# Designing a minibinder for a Lactobacillaceae protein

The target is the group-specific protein from Lactobacillaceae.

Target sequence: MNYYIASSFAHISLVREVAARLDQSGCQNVYDWTVNEANTLEALQKIGIHEKMAVMSCDVFIMIYPAGKGANTELGLALAANRKIYIYATNHDIWNVAKTSTFYQLPEVTIVSDSIAKLTALVLDTAN

Starting binder sequence: SFEEYAEGFDEEEFRALAERVEPLLMRLAEAIKTGNEEEAQAVKEELLELGMEDEDMFEGVLQLMAERYQNDPDMMKAIINMQYQTR

Here is the predicted structure of the unmutated complex.
């Protein structure tokens, strides 16, 4: 199963933990942006091409919430591409009407807040 | 302008954040320029920690810095780097 994890670098430890658990179960991370660095607009363009391709090639899209404008744009791409979508919420803001997004509340989006273990169990059940 | 980027935030809080962020961006720019990866990583982590409290305000401060330093290539590299870090 191919997966992509979207978030900000503020959550890099969580992103890497989810990836490690899924990789250990035989899943494929389609693009590891956590090793990227960008110091120019040219670098951003190259990274953006890879991120777009990664979302379009994954079976499962995972967002670690909260995240910035890039990860939220990728959520929009995953929704349009009809990918299986999970959001791991690190706080309760995702259910706060003042802070949430209409897109997080769509029925095709599964929000998980219990644990990384629960998230990964649900993701591994996606095939069945 | 400051007023444009501070719109919607408490002006004193926005200014205080900008005053903390600016010297860290200067440190990051120097670390990138000199290839000091250890220092660059330490500064990026400090900047990310500052941004976690109010991500929208932090983005506004980065936009202010991008306008202020638009003709400084070393600073723009640091600013672009941090804009990517908050993706």
């Amino acid at each position: 199963m191919n997966y992509y994890i979207a978030s900000s670098f503020a959550h890099i430890s969580l992103v890497r933990e989810v990836a490690a658990r899924l990789d250990q179960s035989g899943c494929q991370n389609v693009y590891d942006w956590t090793v990227n660095e960008a110091n120019t607009l040219e670098a951003l363009q190259k990274i953006g091409i890879h991120e777009k391709m990664a979302v379009m090639s994954c079976d499962v899209f995972i967002m670690i919430y909260p995240a910035g404008k890039g990860a939220n744009t990728e959520l929009g791409l995953a929704l349009a591409a009809n990918r299986k979508i999970y959001i791991y919420a690190t706080n309760h803001d995702i259910w706060n009407v003042a802070k949430t997004s209409t897109f997080y509340q769509l029925p095709e989006v599964t929000i998980v807040s219990d644990s990384i273990a629960k998230l990964t169990a649900l993701v591994l059940d996606t095939a069945n | 302008s400051f007023e444009e980027y501070a719109e919607g935030f408490d002006e004193e809080e926005f200014r205080a954040l900008a005053e903390r962020v600016e010297p860290l961006l200067m440190r990051l720019a120097e670390a990138i320029k000199t290839g000091n990866e250890e220092e660059a990583q330490a500064v990026k982590e400090e900047l990310l920690e500052l941004g976690m409290e109010d991500e929208d305000m932090f983005e506004g401060v980065l936009q202010l810095m991008a306008e202020r330093y638009q003709n400084d290539p070393d600073m723009m590299k640091a600013i672009i780097n941090m804009q990517y870090q908050t993706r």

All structures, and the effect of each change on binding, are computed rather than measured.

## Trial 1

The starting binder, our first working design, receives tryptophan in place of Gln85, which rests against the target's Phe9 and pairs with its backbone. The variant's predicted affinity is far lower, and no reliable bound arrangement emerges. The indole ring is probably too bulky here, and the change is dropped.

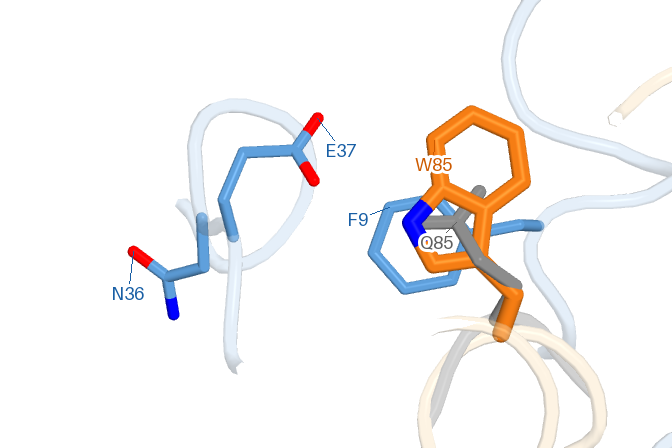
Tryptophan (orange) in place of Gln85 (gray), with target residues Phe9, Asn36 and Glu37 in blue. Dashes in these pictures mark polar contacts in a single prediction; the text goes by what most predictions agree on, which may be fewer bonds.

## Trial 2

Next comes methionine in place of Glu55, a helix 4 residue that only grazes the target's Pro66 and Ala67. This is expected to leave the binder far better able to bind. Met55 settles against both residues, suggesting that this nonpolar loop prefers a hydrophobic chain to a carboxylate. Nearby, the binder's Glu59 trades its salt bridge with target Lys69 for a hydrogen bond to that residue's backbone. Met55 joins the working design.

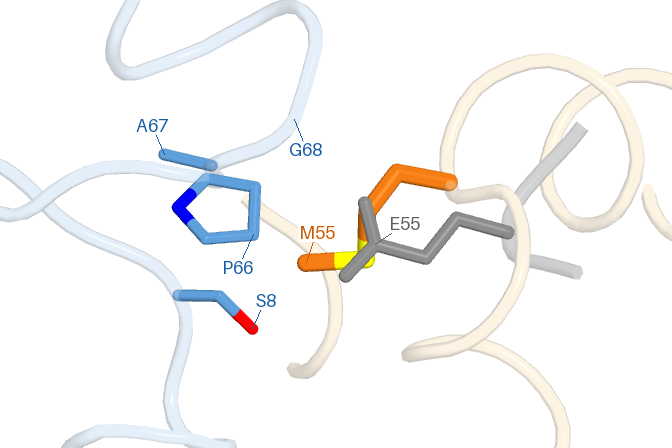
Methionine in place of Glu55, beside target Pro66, Ala67 and Gly68.

## Trial 3

Glutamine goes in place of both Met55 and Tyr84. The methionine touches target Pro66 and Ala67; the tyrosine, in helix 5, lies against target Phe9, Asn36, Ala38, Leu44 and Ile47 and hydrogen-bonds to Asn36 and Glu51. Introducing the pair greatly decreases predicted affinity. Gln55 bonds to the Ala67 backbone, while Gln84 retains only Phe9, Ala38 and Leu44. Lost nonpolar surface is a likely cause, and neither change is kept.

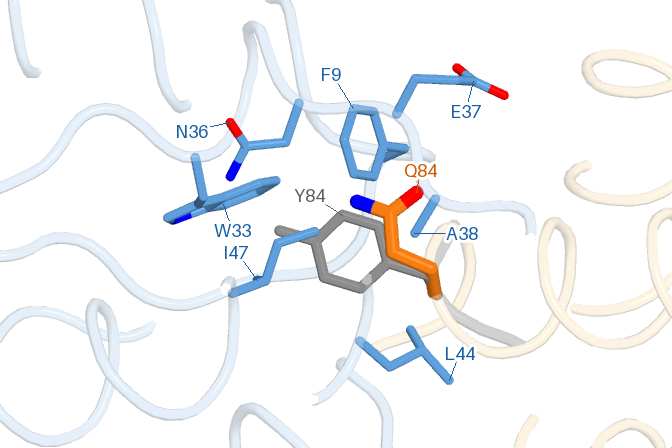
Glutamine in place of Tyr84, among target Phe9, Ala38, Leu44 and Ile47.

## Trial 4

Glutamine in place of Met55, the partner of target Pro66 and Ala67, is now tried alone. Modelled affinity is lower than the working design's. Gln55 touches Ala67 and bonds to the target's Gly68 backbone, apparently a poor exchange for hydrophobic contact, so Met55 stays. The steeper fall in trial 3 implies that Gln84 carries its own cost.

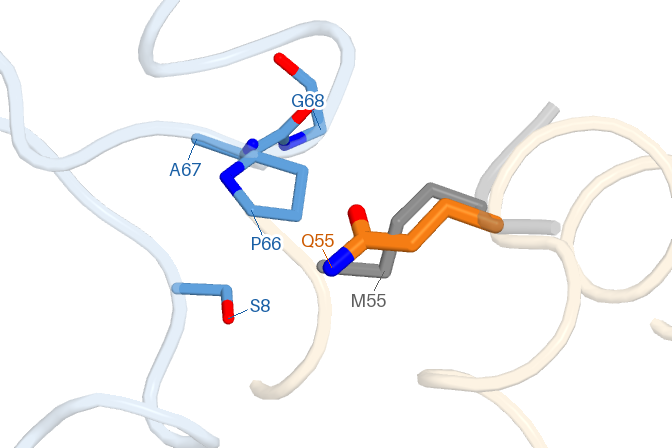
Glutamine in place of Met55, beside target Pro66, Ala67 and Gly68.

## Trial 5

This trial puts asparagine in place of Tyr84 and threonine in place of Gln85, neighbours that both contact target Phe9. The variant is predicted to be much less able to bind, and yields no dependable complex. Asparagine may be too small for the ring's site, and branched threonine may disturb the backbone pairing, but their effects cannot be separated. Both are discarded.

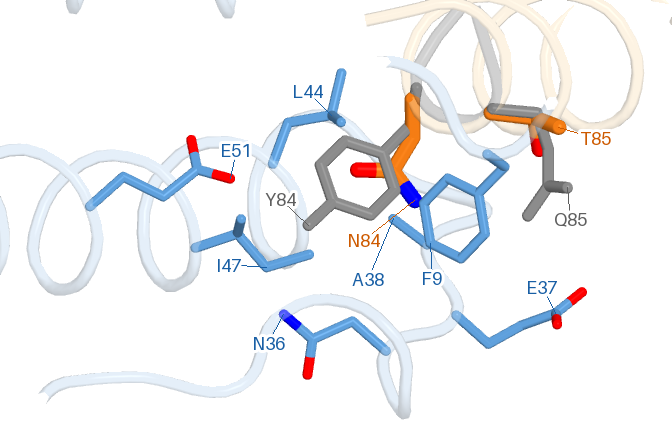
Asparagine and threonine in place of Tyr84 and Gln85, near target Phe9, Asn36 and Glu51.

## Trial 6

The binder takes valine in place of Ile32, in helix 2, and histidine in place of Asn81, in helix 5. Ile32 brushes target Asn39, while Asn81 hydrogen-bonds to target Glu37, Asn39 and the Ala38 backbone. Introducing them sharply reduces computed affinity. Val32 makes no lasting contact, and His81 merely leans on Glu37. The missing hydrogen bonds plausibly matter, though valine could also loosen the binder's fold. Neither is retained.

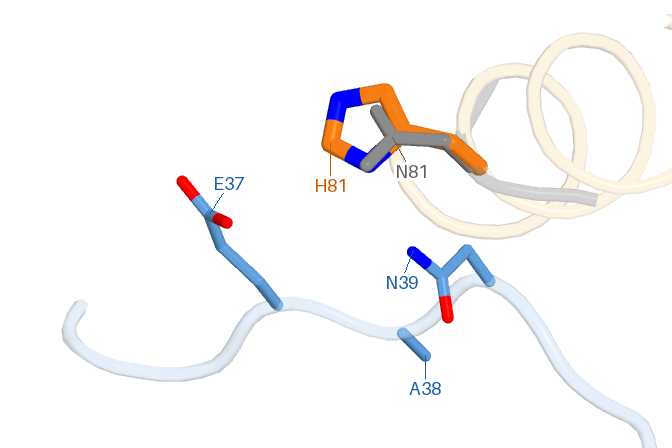
Histidine in place of Asn81, beside target Glu37, Ala38 and Asn39.

## Trial 7

Isoleucine goes in place of Thr86, which ends helix 5 and bonds through its backbone to target Ser8 and Gly68. Predicted affinity is lower, so threonine stays. Ile86 keeps those bonds, and its own contacts do not explain the result. Elsewhere, the binder's Asn81 loses its backbone bond to target Ala38, perhaps reflecting a shift in the helix.

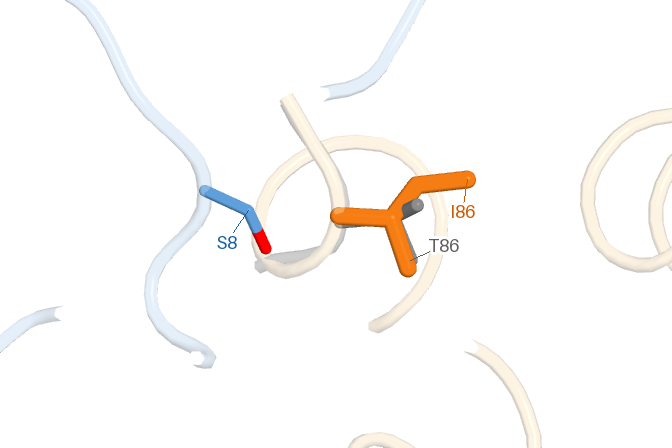
Isoleucine in place of Thr86, beside target Ser8.

## Trial 8

The changes are aspartate in place of Glu53, a loop residue whose backbone bonds to target Lys99, and isoleucine in place of Gln85, whose backbone bonds to target Ser8 and Phe9. They are expected to leave the binder far less able to bind, with no convincing placement on the target. As in trial 5, branching near the backbone at position 85 is a suspect, though it is not isolated. The working design stands.

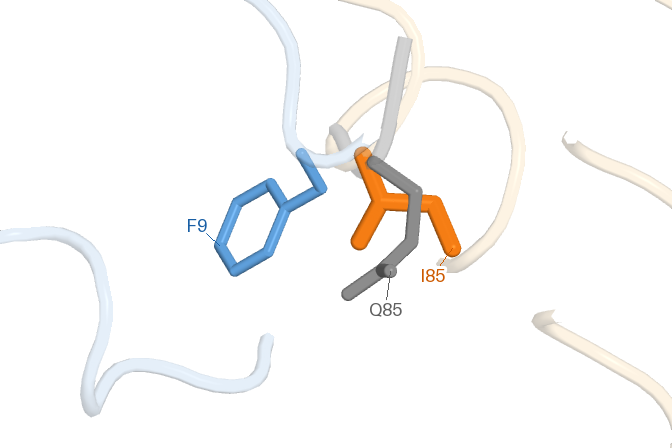
Isoleucine in place of Gln85, beside target Phe9.

## Trial 9

Threonine in place of Lys77, which touches target Asn39 from helix 5, accompanies tryptophan in place of Arg87. This terminal arginine forms salt bridges with target Glu51 and Glu74, hydrogen-bonds to Tyr4, Ser7, Gly68 and Ala71, and lies against Phe9 and Trp33. Introducing both greatly decreases modelled affinity, leaving no trustworthy bound structure. Tryptophan cannot form salt bridges, which probably contributes. The pair is set aside.

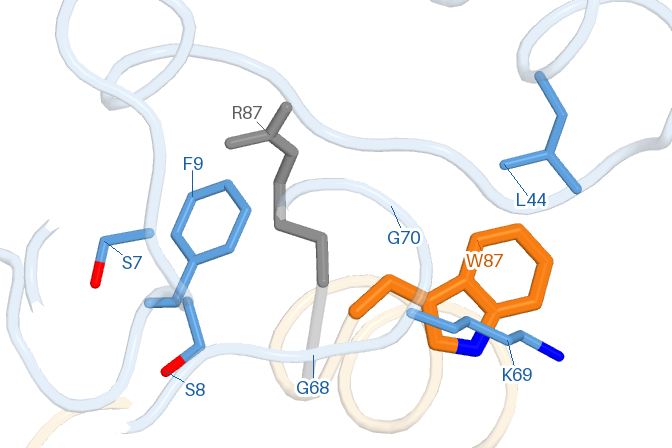
Tryptophan in place of Arg87, near target Ser7, Phe9 and Gly68.

## Trial 10

Alanine is tried in place of Asn81, the hydrogen-bonding partner of target Glu37, Ala38 and Asn39. Computed affinity is lower. Ala81 scarcely reaches this loop, and the binder's Lys44 loses its salt bridge with Glu37. A methyl group presumably cannot hold the loop as an amide does, so asparagine remains.

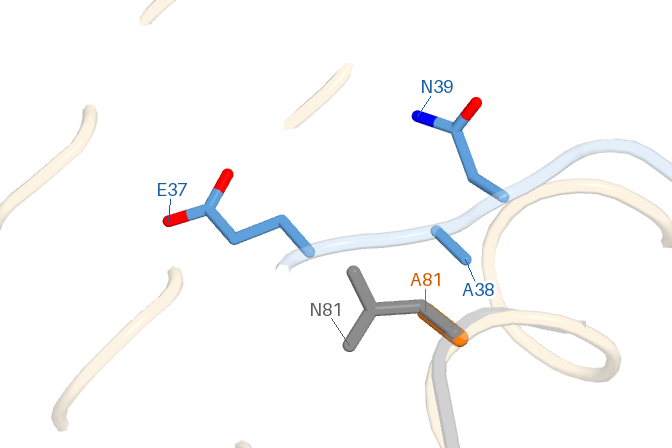
Alanine in place of Asn81, beside target Glu37, Ala38 and Asn39.

## Trial 11

Threonine goes in place of Asn81, at the target's Glu37–Asn39 loop, and methionine in place of Gln85, at target Ser8 and Phe9. The variant is predicted to be less able to bind and is dropped. Unbranched Met85 preserves glutamine's contacts, whereas Thr81 only skims the loop, and the binder's Ile80 parts from target Thr40 and Leu44. This points toward position 81 without proving it responsible.

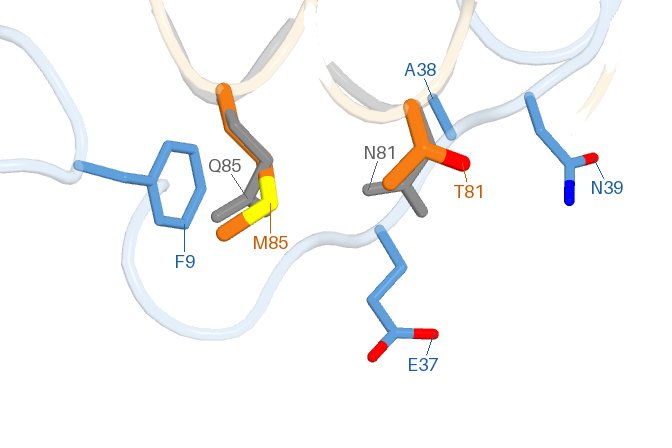
Threonine and methionine in place of Asn81 and Gln85, near target Phe9, Glu37 and Asn39.

## Trial 12

Glutamine in place of Met55 returns, now with threonine in place of Tyr84. The old residues touch, respectively, the target's Pro66–Ala67 loop and its surface around Phe9 and Ile47. Introducing these changes cuts predicted affinity steeply, and no credible complex forms. The loss exceeds that from Gln55 alone, suggesting that threonine cannot fill the ring's space. Neither is adopted.

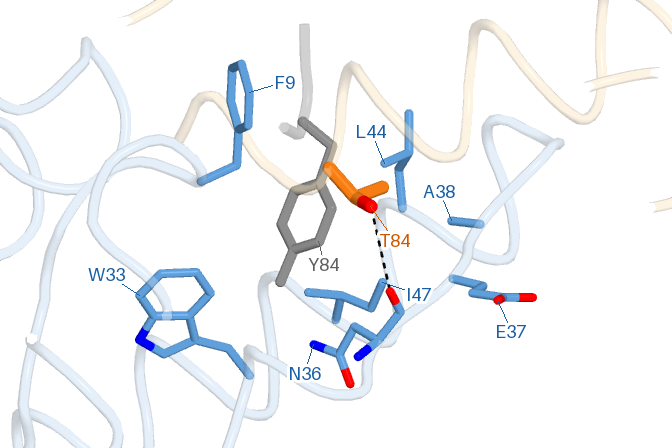
Threonine in place of Tyr84, among target Phe9, Trp33, Leu44 and Ile47.

## Trial 13

The binder receives leucine in place of Lys44, in helix 3, and glutamate in place of Arg87. Lys44 forms a salt bridge with target Glu37, as Arg87 does with target Glu51 and Glu74. Expected affinity is far lower, and the binder cannot be reliably positioned. Repulsion between Glu87 and the target's glutamates is a likely cause, possibly compounded by losing the lysine. Both basic residues stay.

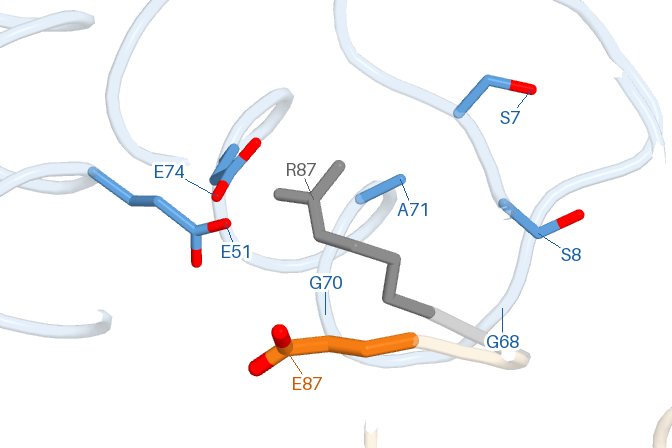
Glutamate in place of Arg87, near target Ser7, Glu51 and Glu74.

## Trial 14

Aspartate goes in place of Glu59, which touches target Gly68 and Lys69 from helix 4, and tryptophan in place of Tyr84, whose target partners include Phe9, Asn36 and Glu51. The variant is predicted to be better able to bind. Asp59 forms a salt bridge with Lys69, which also gains a hydrogen bond from the binder's Gln83. Trp84 keeps tyrosine's packing partners, spreads onto target Trp33, Glu37 and Glu51, and bonds to the Asn36 backbone. The broader ring and the charge pair may each help; both enter the working design.

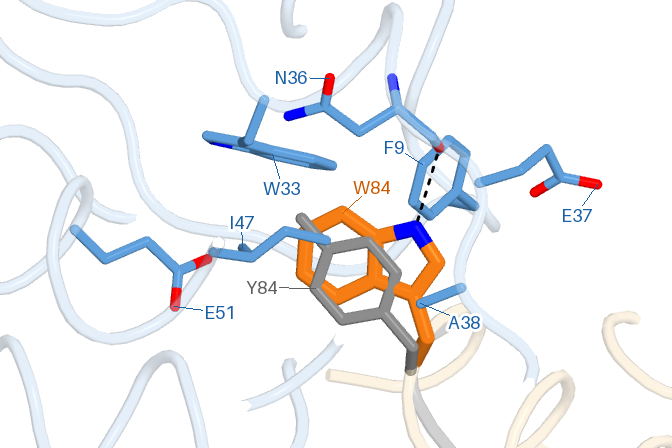
Tryptophan in place of Tyr84, among target Phe9, Trp33, Asn36 and Glu51.

## Trial 15

Now isoleucine stands in place of Asp59, the charge partner of target Lys69, and alanine in place of Trp84, which spans target Phe9, Trp33 and Ile47. Introducing them greatly decreases computed affinity, with no well-defined complex. Removing both the salt bridge and the ring probably leaves too little to seat the binder. The working design is unchanged.

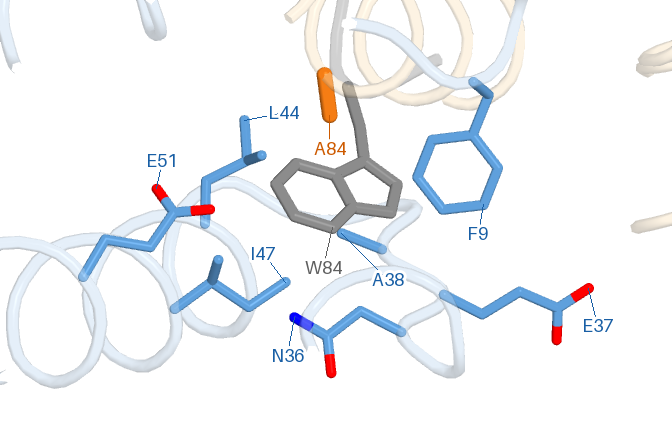
Alanine in place of Trp84, among target Phe9, Leu44, Ile47 and Glu51.

## Trial 16

Aspartate is tried in place of Thr86, whose backbone pairs with that of target Gly68. Predicted affinity is lower. Asp86 loses this bond and only brushes target Ser8, Gly68 and Lys69, while the binder's Trp84 loses contact with target Leu44. Taken with trial 7, this suggests that threonine helps position the helix end, and it is kept.

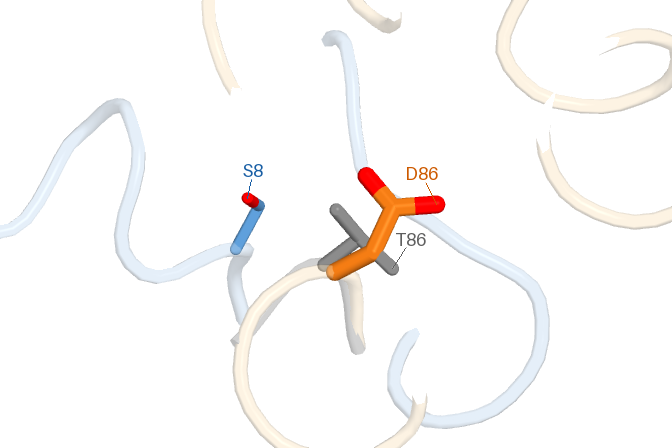
Aspartate in place of Thr86, beside target Ser8.

## Trial 17

Histidine in place of Trp84 is paired with methionine in place of Gln85. Both old residues contact target Phe9, and the tryptophan also reaches Trp33, Asn36 and Glu51, among others. The variant is expected to be far less able to bind and is discarded. His84 retains only target Phe9, Ala38, Leu44 and Ile47, while Met85 again preserves glutamine's contacts. The smaller ring is the likelier cause, though neither change is tested alone.

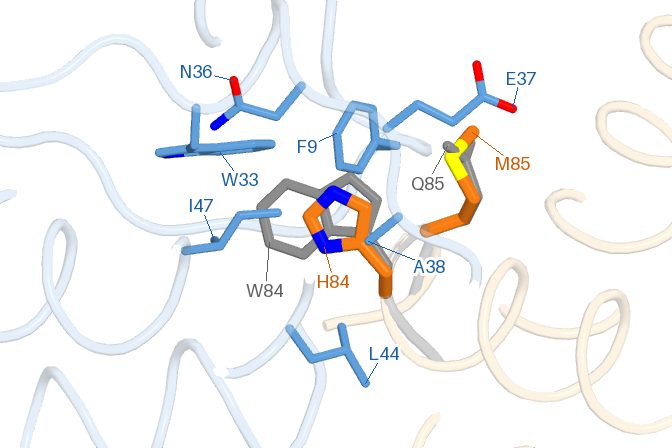
Histidine and methionine in place of Trp84 and Gln85, near target Phe9, Trp33 and Ile47.

## What the target wants from a binder

The best design comes from trial 14 and is predicted to bind far better than the start. It carries methionine in place of Glu55, aspartate in place of Glu59 and tryptophan in place of Tyr84.

Final binder sequence: SFEEYAEGFDEEEFRALAERVEPLLMRLAEAIKTGNEEEAQAVKEELLELGMEDMDMFDGVLQLMAERYQNDPDMMKAIINMQWQTR

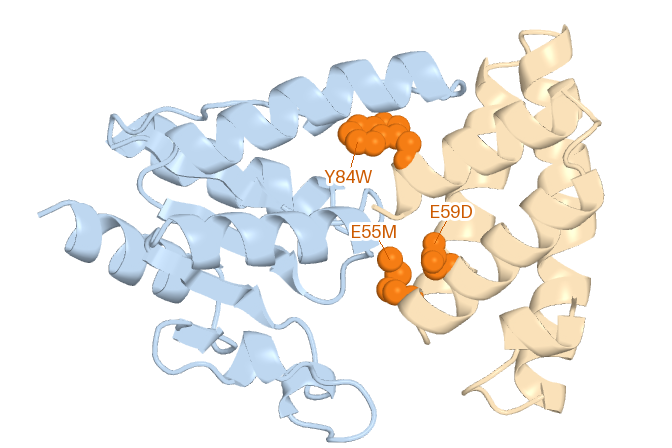
The final complex, with the target pale blue, the binder pale orange and the changed side chains as orange spheres.

The predictions favor an interface carried by the binder's helix 5 and terminal residue. They point to a large aromatic ring at 84, against target Phe9, Leu44 and Ile47, and arginine at 87, facing target Glu51 and Glu74. Asparagine is preferred at 81 for hydrogen bonding, threonine at 86, and a slender, unbranched residue such as glutamine at 85. On helix 4, they favor hydrophobic methionine at 55, beside target Ala67, and an acidic residue at 59, near target Lys69. The evidence for positions 59, 84 and 87 comes from paired changes.

The predictions disfavor glutamate or glutamine at 55, smaller side chains at 84, bulky or branched ones at 85, and isoleucine or aspartate at 86, as well as giving up the amide at 81 or the positive charge at 87.